A nanobody against an arginine-rich protein surface: learning from substitutions

The chemical problem here is positive charge. The site on this target is crowded with arginines, with a histidine among them, a few hydrophobic side chains, and an exposed strand whose backbone can form hydrogen bonds. An arginine can pair with an acid, but its long side chain also offers a flat face to an aromatic ring. A binder must supply both kinds of partner, in the right places, without bringing positive charge of its own.

The target is a bacterial HTH marR-type domain-containing protein; proteins with this domain are typically DNA-binding transcription regulators. The binder is a nanobody, a single antibody domain that makes contact mainly through three loops, CDR1, CDR2 and CDR3. Numbering is sequential along each chain.

Target sequence: MREVSNMLEAMELLRRRVHREMPIQHIVLLLTVAENPGITMPELVTRLDMPQGTVSRNVKILSSYVEWENGVARTRGRNLLRTLPDADNRHVLAVFLTGRGEALVQELGRTVGGSRSDGLAPKPVHRSDYAAGGLGLH
Starting nanobody sequence: QVQLVETGGGLVQAGGSLRLSCATSGFEIPWFSMGWYRQAPGKERELVASILINGSTNYADSVKGRFTISRDNAKNTISLEMNSLKPDDTAVYYCNIDEDDYEDEDNWGQGTQVTVSS

Folding the sequences together gives this model.
């Protein structure tokens, strides 16, 4: 069945580019950010029913961070996400894809056979201004 | 399956040079931090060079200035250029992913022997 083959190829792409044993919670978090650029860390907690500590750890692993090992600074993480203070509440972090994250998600979309045309790619203009019912907070 | 195949080792006189190569299947090298490791008899395997996702490189103090790690994305390979070789560089050399969340990965290759004679 073609749809199953496309999904298998997409999962294998993640295994080749991110991690052979990529947890489902990482996949879901990555795709949620892709559909809701600028979604905040507290919004991820609520949207995904994922504890705050787990959201923080997963965003860190999927982003870039500096780790000190034996006095040497090393840049770690998958470099798929990035964070910055939220435009509306500077006490929380908003989460975005990096260029690498965007490239990966675009390839996943092509592999699956494309996106829905009726709003699958939410507008990043205002998270609070979601069309037709407030879908996709930023 | 992930496979890692190291080549380019051999016997060389002190002061000489070698270039190691690593080919892999099952993952795309440009998307991972990669490392070269070595293991001398009776010693633990140690990281000697790494190339991170952002392209930056790191080296063990014992090889700085002599070794150069590089990545060829089109061929899905990494290489280790070794210059000014010393007898203390004698070891089996391995390539692998250099990521914290991959430490349990059990896909080490056979390695390639480097022997440096005085």

In the starting model, CDR1 sets E28 against the target's R16 and R17, with W31 and F32 lying over neighboring arginines. CDR2 places L52 on the target's T75 and I53 on its R78 and R100. CDR3 is strongly acidic: D98, E99 and D100 pair with the target's R74, R76 and R78. All structures and outcomes in this talk are computed, not measured, so every binding effect still needs testing in the laboratory. Each trial is compared with the current lead, which at first is the starting design.

1. Trial 1 makes the substitution D100E, in CDR3. It is predicted to be deleterious, and the current lead stays. D100 forms a salt bridge with the target's R76, although it also sits near a like charge, the target's E67. E100 keeps the awkward neighbor and loses the salt bridge. S50, in CDR2, also loses its hydrogen bond to the target's R74. The charge is unchanged, so the likely problem is the extra length of glutamate, which seems to fit this spot less well.

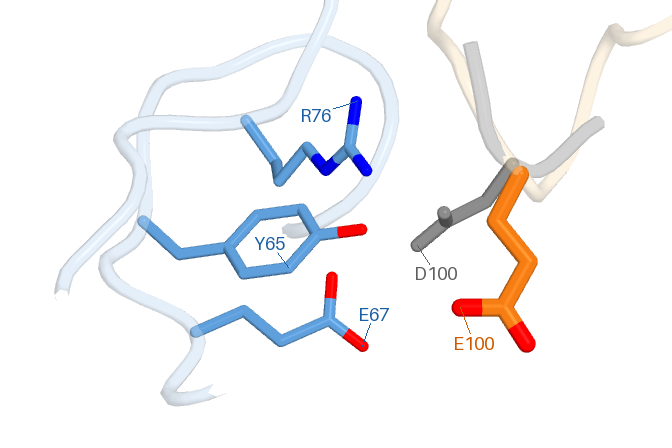
D100E, with the old side chain in gray, the new one in orange, and the target's Y65, E67 and R76 in blue. Each close-up shows one of several predicted models, with close polar atoms joined by dashes; the description keeps to bonds found in a majority of the models.

2. The next substitution is E28D, in CDR1, and the prediction is again deleterious; the current lead is kept. The direct contacts look the same before and after: a backbone-to-backbone hydrogen bond with the target's R16, and salt bridges with its R16 and R17. The losses are in CDR2, where S50 lets go of the target's R74, L52 of its T75, and I53 of its R78. Perhaps the shorter acid shifts the loop slightly, but the local contacts alone do not explain the result.

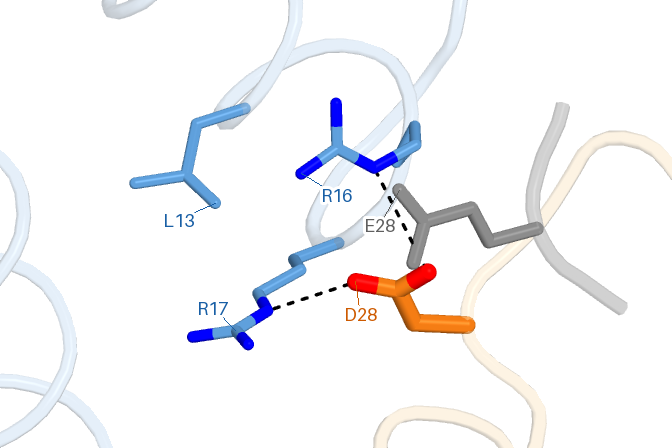
E28D, shown with the target's L13, R16 and R17.

3. Trial 3 combines four substitutions: F27Q, P30E and S33N in CDR1, and L52A in CDR2. Together they are predicted to be beneficial, and the combination becomes the current lead. The binder shifts on the target. F27 gives up its place against the target's R16, and Q27 makes only loose contact nearby. E30 gains a salt bridge and a backbone hydrogen bond with the target's R100, where P30 did little. N33 uses its side chain to hydrogen-bond to the backbone of the target's T75 and G77, while A52 still rests on T75. Y37 and L47, in the framework, gain contacts with the target's R74, and L47 also reaches V72. Some CDR3 contacts are lost, including the salt bridge from E99 to the target's R78. New polar partners may outweigh those losses, but the trial cannot say which substitution matters most.

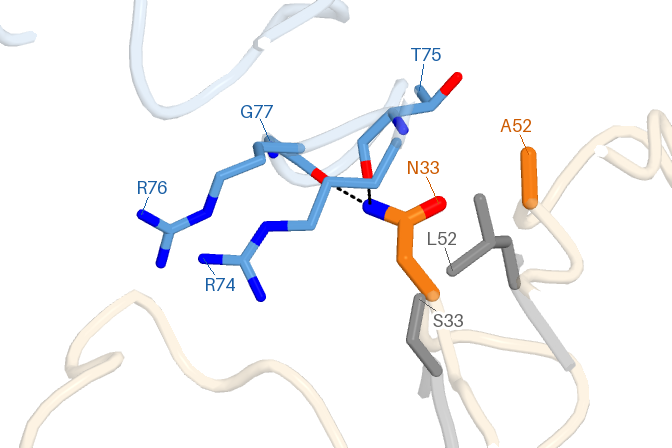
S33N and L52A, shown with the target's R74, T75, R76 and G77.

4. G26S, at the start of CDR1, is predicted to be neutral, so the current lead is unchanged. Both G26 and S26 only graze the target's R16. Elsewhere, E99 and Y102 settle against the target's H19, and D100 pairs with its R76. These gains do not show up in the ranking, and the contacts do not say why.

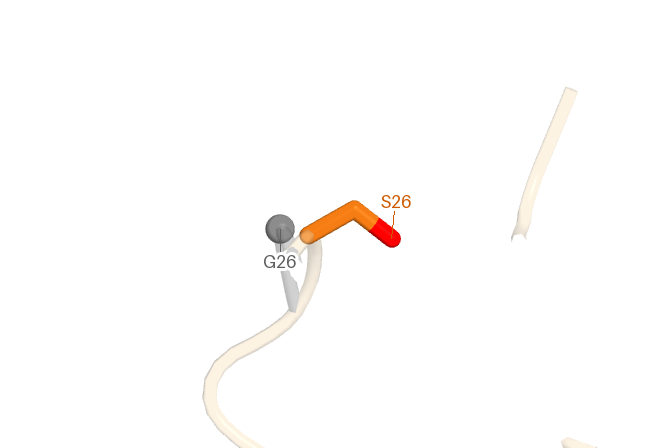
G26S, with no target residue close enough to be drawn.

5. Trial 5 tests N54D, in CDR2. The prediction is beneficial, and D54 joins the current lead. The contacts offer little explanation: N54 is only marginally in touch with the target's N79, and D54 has no lasting contact at all. One possible reason is charge acting at a distance, since the substitution adds a negative charge facing a strongly positive surface.

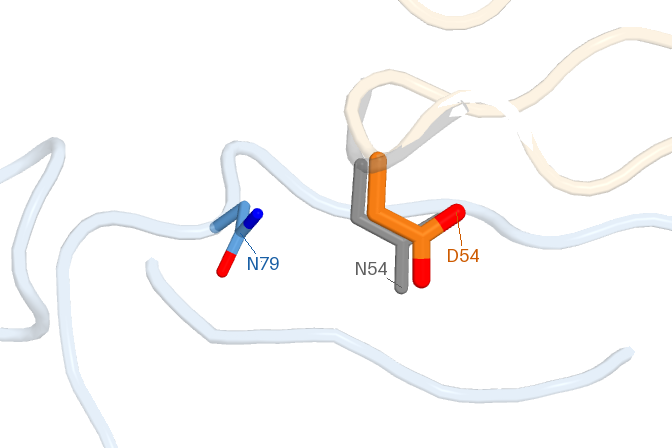
N54D, shown with the target's N79.

6. E28D returns, now on the improved background. This time it is predicted to be neutral, and the current lead keeps E28. D28 again holds the backbone hydrogen bond to the target's R16 and the salt bridges to R16 and R17. W31 gains a backbone hydrogen bond to the target's R78, while N33, S50 and E99 each lose a contact. The acid is what both versions share, and it appears to matter more here than its exact length, although trial 2 shows that the shorter form can carry a cost in another setting.

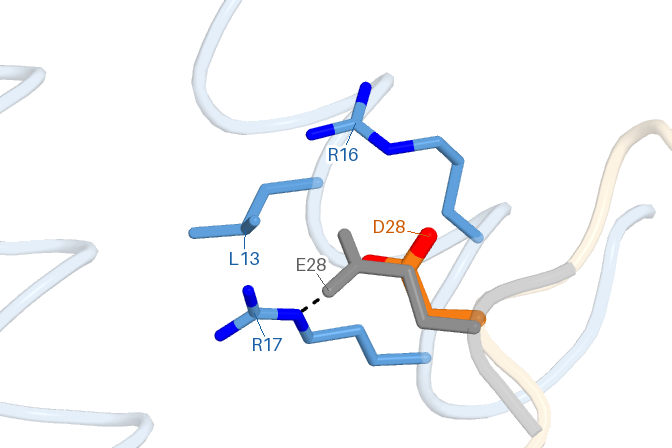
E28D on the later background, shown with the target's L13, R16 and R17.

7. Trial 7 brings together E28Y and E30D in CDR1, N58L in CDR2, and D100Y in CDR3. The set is predicted to be strongly deleterious, and the current lead stands. Y28 loses the salt bridges to the target's R16 and R17 along with the backbone hydrogen bond. D30 loses its predecessor's hold on the target's R100. Y100 gives up a salt bridge with the target's R76 and rests on H19 instead. L58 keeps contact with the target's A73 and adds R74. The likeliest common cause is the loss of acid-arginine pairs, though the four effects cannot be separated.

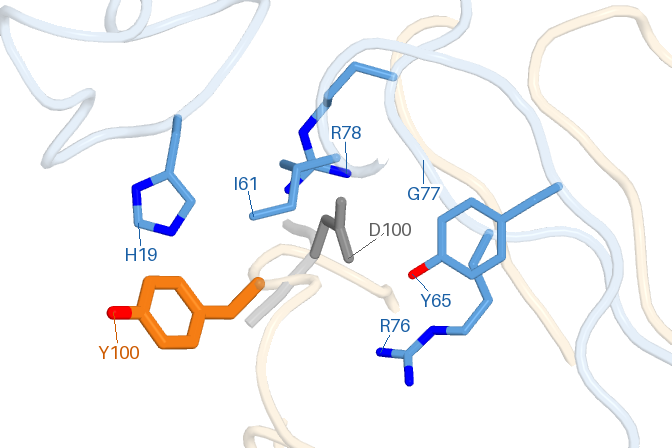
D100Y, shown with the target's H19, I61, Y65, R76, G77 and R78.

8. D106E, toward the end of CDR3, is predicted to be neutral, leaving the current lead as it was. Neither side chain has a lasting contact with the target. Small changes appear elsewhere: W31 gains a backbone hydrogen bond to the target's R78, Y102 reaches its I61, and E99 loses a backbone hydrogen bond to R78. A substitution that keeps its charge and sits away from the contacts would be expected to matter little.

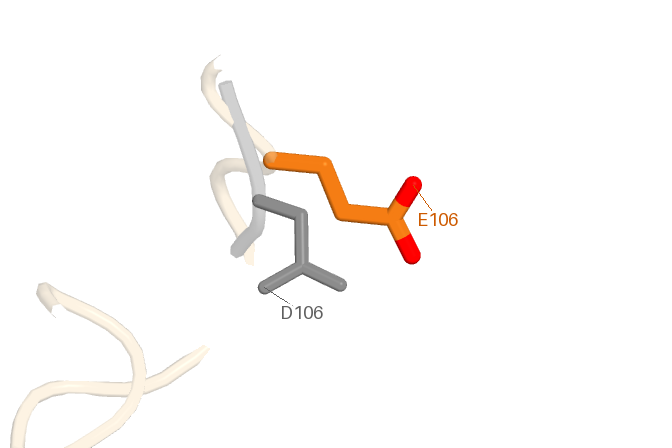
D106E, with no target residue close enough to be drawn.

9. In CDR1, F32Y is also predicted to be neutral, and F32 remains in the current lead. F32 lies against the target's R16, R17 and V18. Y32 keeps all three, adds R78, and uses its side chain to hydrogen-bond to the backbone of R16. W31 gains a backbone hydrogen bond to R78 just as E99 loses one. Tyrosine keeps the aromatic ring, which probably explains why it is tolerated.

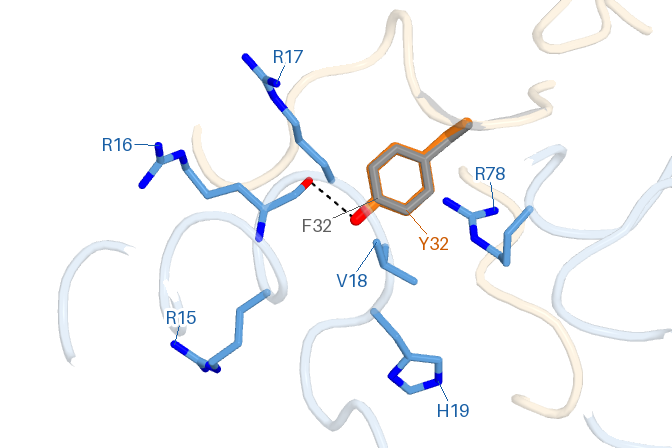
F32Y, shown with the target's R15, R16, R17, V18, H19 and R78.

10. Trial 10 tests E30W in CDR1, I53H and Y59M in CDR2, and D98E in CDR3. Together they are predicted to be strongly deleterious, so the current lead holds. The modelling does not settle on a reliable placement for this variant, so its new contacts cannot be read. What is at stake is clear from the current lead: E30 pairs with the target's R100, I53 lies against R78, N79 and R100, and D98 bridges R74 and R76. Y59 only brushes V72. Replacing the acid at position 30 with a neutral ring may contribute, but the blame cannot be divided.

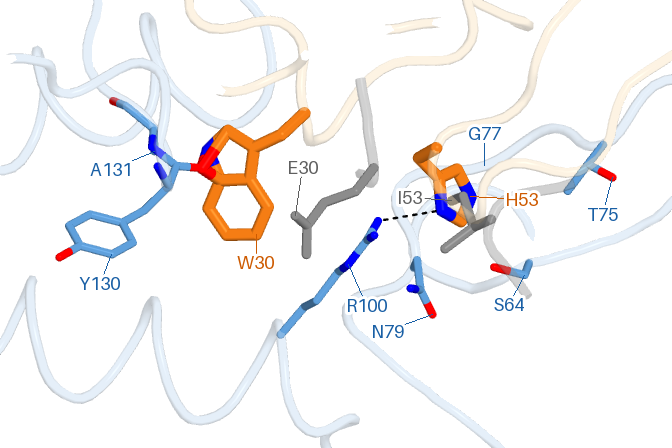
I53H and E30W, shown with the target's S64, T75, G77, N79, R100, Y130 and A131.

11. Four more substitutions come together: G26S and N33R in CDR1, E99K and D101L in CDR3. The prediction is strongly deleterious, and the current lead is untouched. Again the model gives no trustworthy placement. In the current lead, N33 hydrogen-bonds to the backbone of the target's T75 and G77, and E99 forms a salt bridge with R20, while G26 and D101 contribute little. N33R and E99K both bring positive charge to a surface full of arginines, so repulsion is a reasonable suspect.

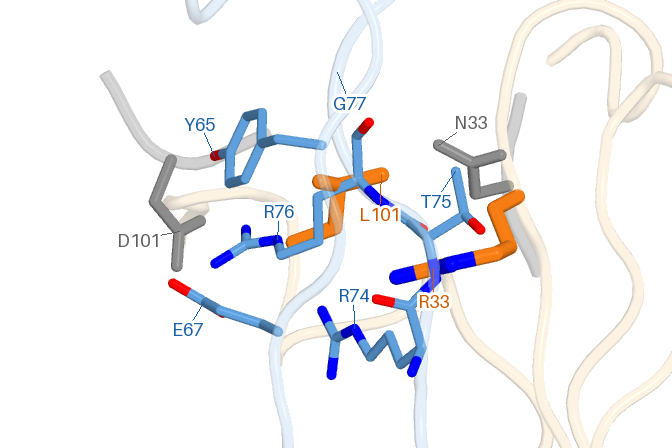
N33R and D101L, with the variant laid onto the earlier design's pose, shown with the target's Y65, E67, R74, T75, R76 and G77.

12. Trial 12 joins A52V and N58I in CDR2 with D98F and Y102E in CDR3. It is predicted to be strongly deleterious, and the current lead does not change. V52 still rests on the target's T75, and I58 touches A73 and T75 only lightly. F98 lies against R74 but has lost D98's salt bridges to R74 and R76. E102 lets go of the target's P23 and finds no steady partner. E30 also loses its salt bridge with R100. An uncharged ring at position 98 cannot replace an acid's charge pairing, which may be a large part of the cost.

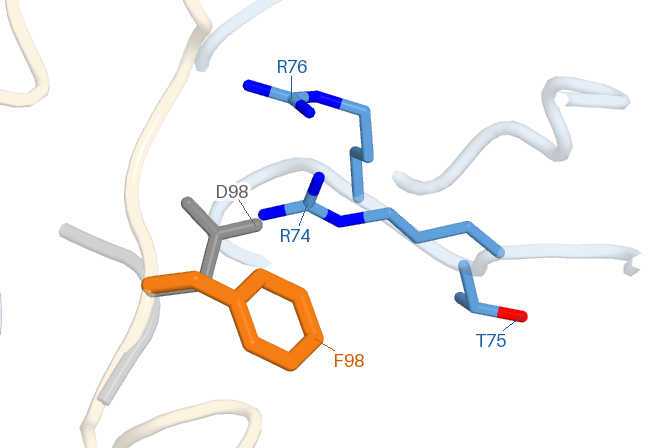
D98F, shown with the target's R74, T75 and R76.

13. S50N, I53H and N58Q, all in CDR2, are tried with D101E in CDR3. The combination is predicted to be deleterious, and the current lead remains. New contacts do form: N50 lies against the target's R74, H53 hydrogen-bonds to N79, Q58 hydrogen-bonds to the backbone of T75, and E101 reaches I61. However, H53 no longer covers R78 and R100, and contacts from Q27, E30 and N33 disappear. The new polar contacts seem not to repay what is lost, though no single substitution can be blamed.

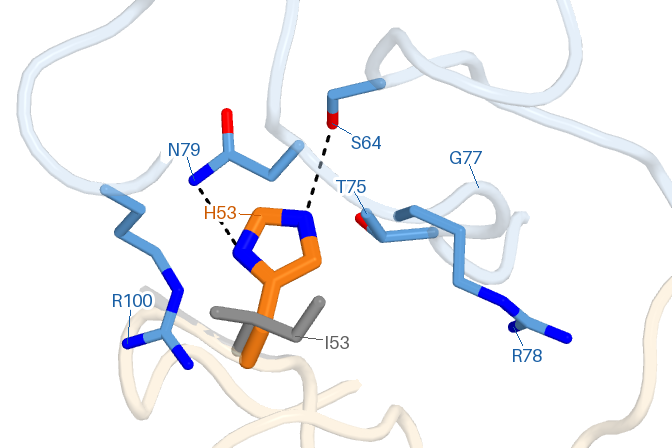
I53H, shown with the target's S64, T75, G77, R78, N79 and R100.

14. F32W revisits the CDR1 aromatic position. It is predicted to be deleterious, and F32 stays in the current lead. W32 actually touches more of the target, adding H19 and R78 to R16, R17 and V18, and its side chain hydrogen-bonds to the backbone of R16. Its neighbors suffer, however: E28 loses its backbone hydrogen bond to R16, Q27 leaves R20, and N33 leaves T75. The larger ring may crowd the loop, whereas tyrosine, closer in size to phenylalanine, is tolerated.

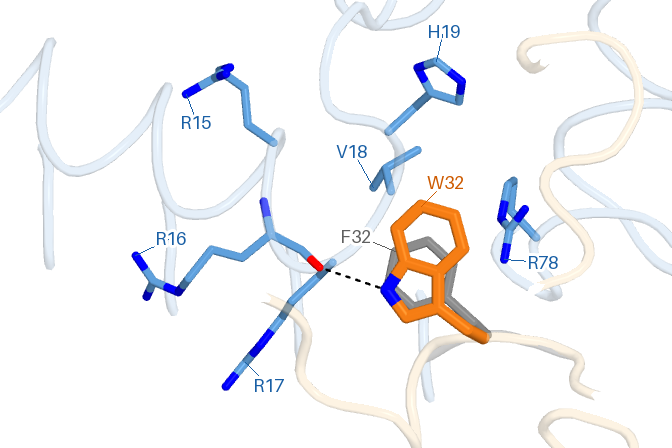
F32W, shown with the target's R15, R16, R17, V18, H19 and R78.

15. G26L puts a bulky hydrophobic side chain where trial 4 put a small polar one. It too is predicted to be neutral, and the current lead keeps G26. L26 has no lasting contact with the target. E28 loses its backbone hydrogen bond to R16 and E30 its salt bridge to R100, while I53 gains a backbone hydrogen bond to R100 and E99 a hydrogen bond to H19. Gains and losses may cancel, but the contacts do not settle the matter.

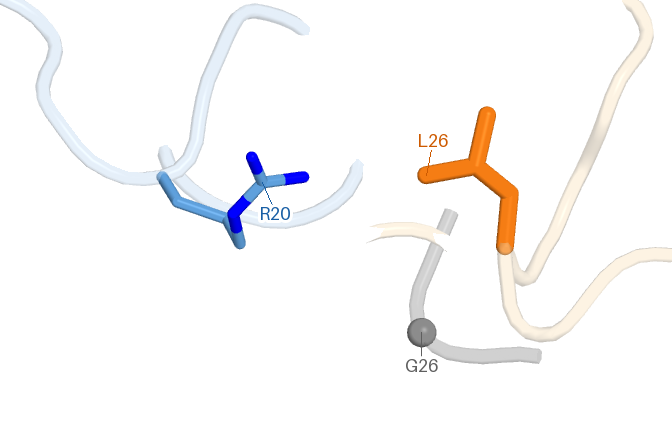
G26L, shown with the target's R20.

16. Trial 16 makes the substitution E99N, in CDR3. It is predicted to be beneficial and becomes the current lead. E99 forms a salt bridge with the target's R20 and backbone hydrogen bonds to H19 and R78. N99 gives up the salt bridge and the bond to R78, keeps the backbone bond to H19, and uses its side chain to hydrogen-bond to the backbone of R20. It also rests against both H19 and R20. Next door, D98 gains a salt bridge with R78. A neutral, polar amide may suit this spot because it can bond to the backbone without needing a charge partner.

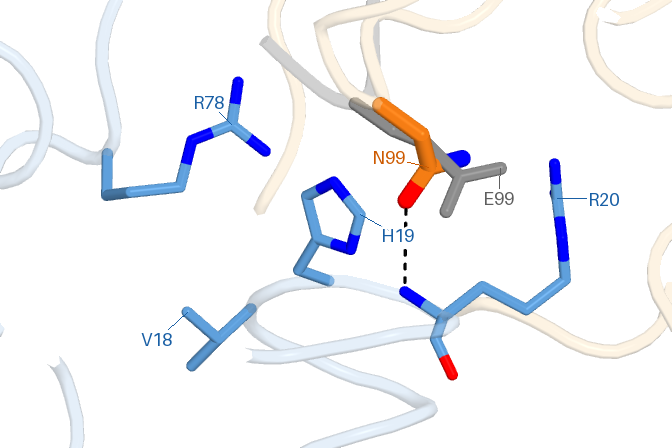
E99N, shown with the target's V18, H19, R20 and R78.

The lead after trial 16 is the best design overall. It carries F27Q, P30E, S33N, L52A, N54D and E99N, and is predicted to be a large improvement on the starting design.

Final nanobody sequence: QVQLVETGGGLVQAGGSLRLSCATSGQEIEWFNMGWYRQAPGKERELVASIAIDGSTNYADSVKGRFTISRDNAKNTISLEMNSLKPDDTAVYYCNIDNDDYEDEDNWGQGTQVTVSS

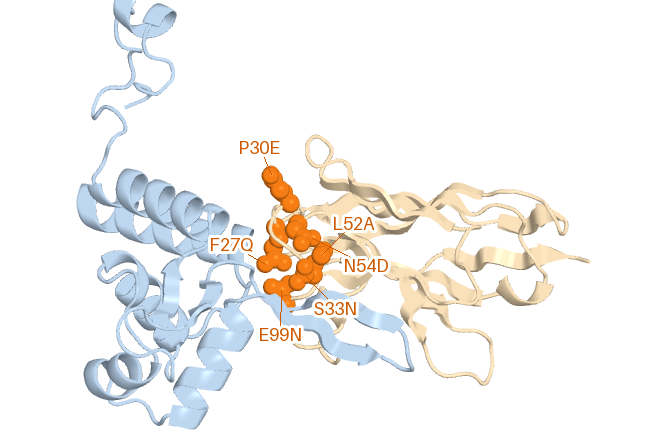
The whole final complex, with the target in pale blue, the binder in pale orange, and the side chains that differ from the start as orange spheres.

What does this target want from a binder? Above all, the predictions favor acids placed opposite its arginines. E28 faces the target's R16 and R17, and D98 faces R76 and R78. Aspartate can stand in for E28 in one background but not without cost in another. At position 100, aspartate is preferred to glutamate, so length matters as well as charge. Both replacements of D98 appear only in strongly deleterious combinations, which is a caution and not proof.

Acid is not the answer everywhere. At position 99, the predictions favor asparagine, which bonds to the backbone of R20. N33 does similar work on the backbone of T75 and G77, although its benefit was tested only alongside other changes. Position 32 wants an aromatic ring of moderate size: phenylalanine or tyrosine, not tryptophan. W31 and I53 cover the arginine side chains around R100, and I53H appears only in losing combinations. A52 sits in a winning combination, so a small side chain there is at least compatible with a good fit.

The things to avoid are added positive charge, the loss of acids that already have arginine partners, and larger side chains that disturb neighboring contacts. Position 26 tolerates change but offers no predicted gain. Finally, N54D is a reminder that a helpful substitution need not show a direct contact, and F32W that more contacts at one position do not guarantee a better design.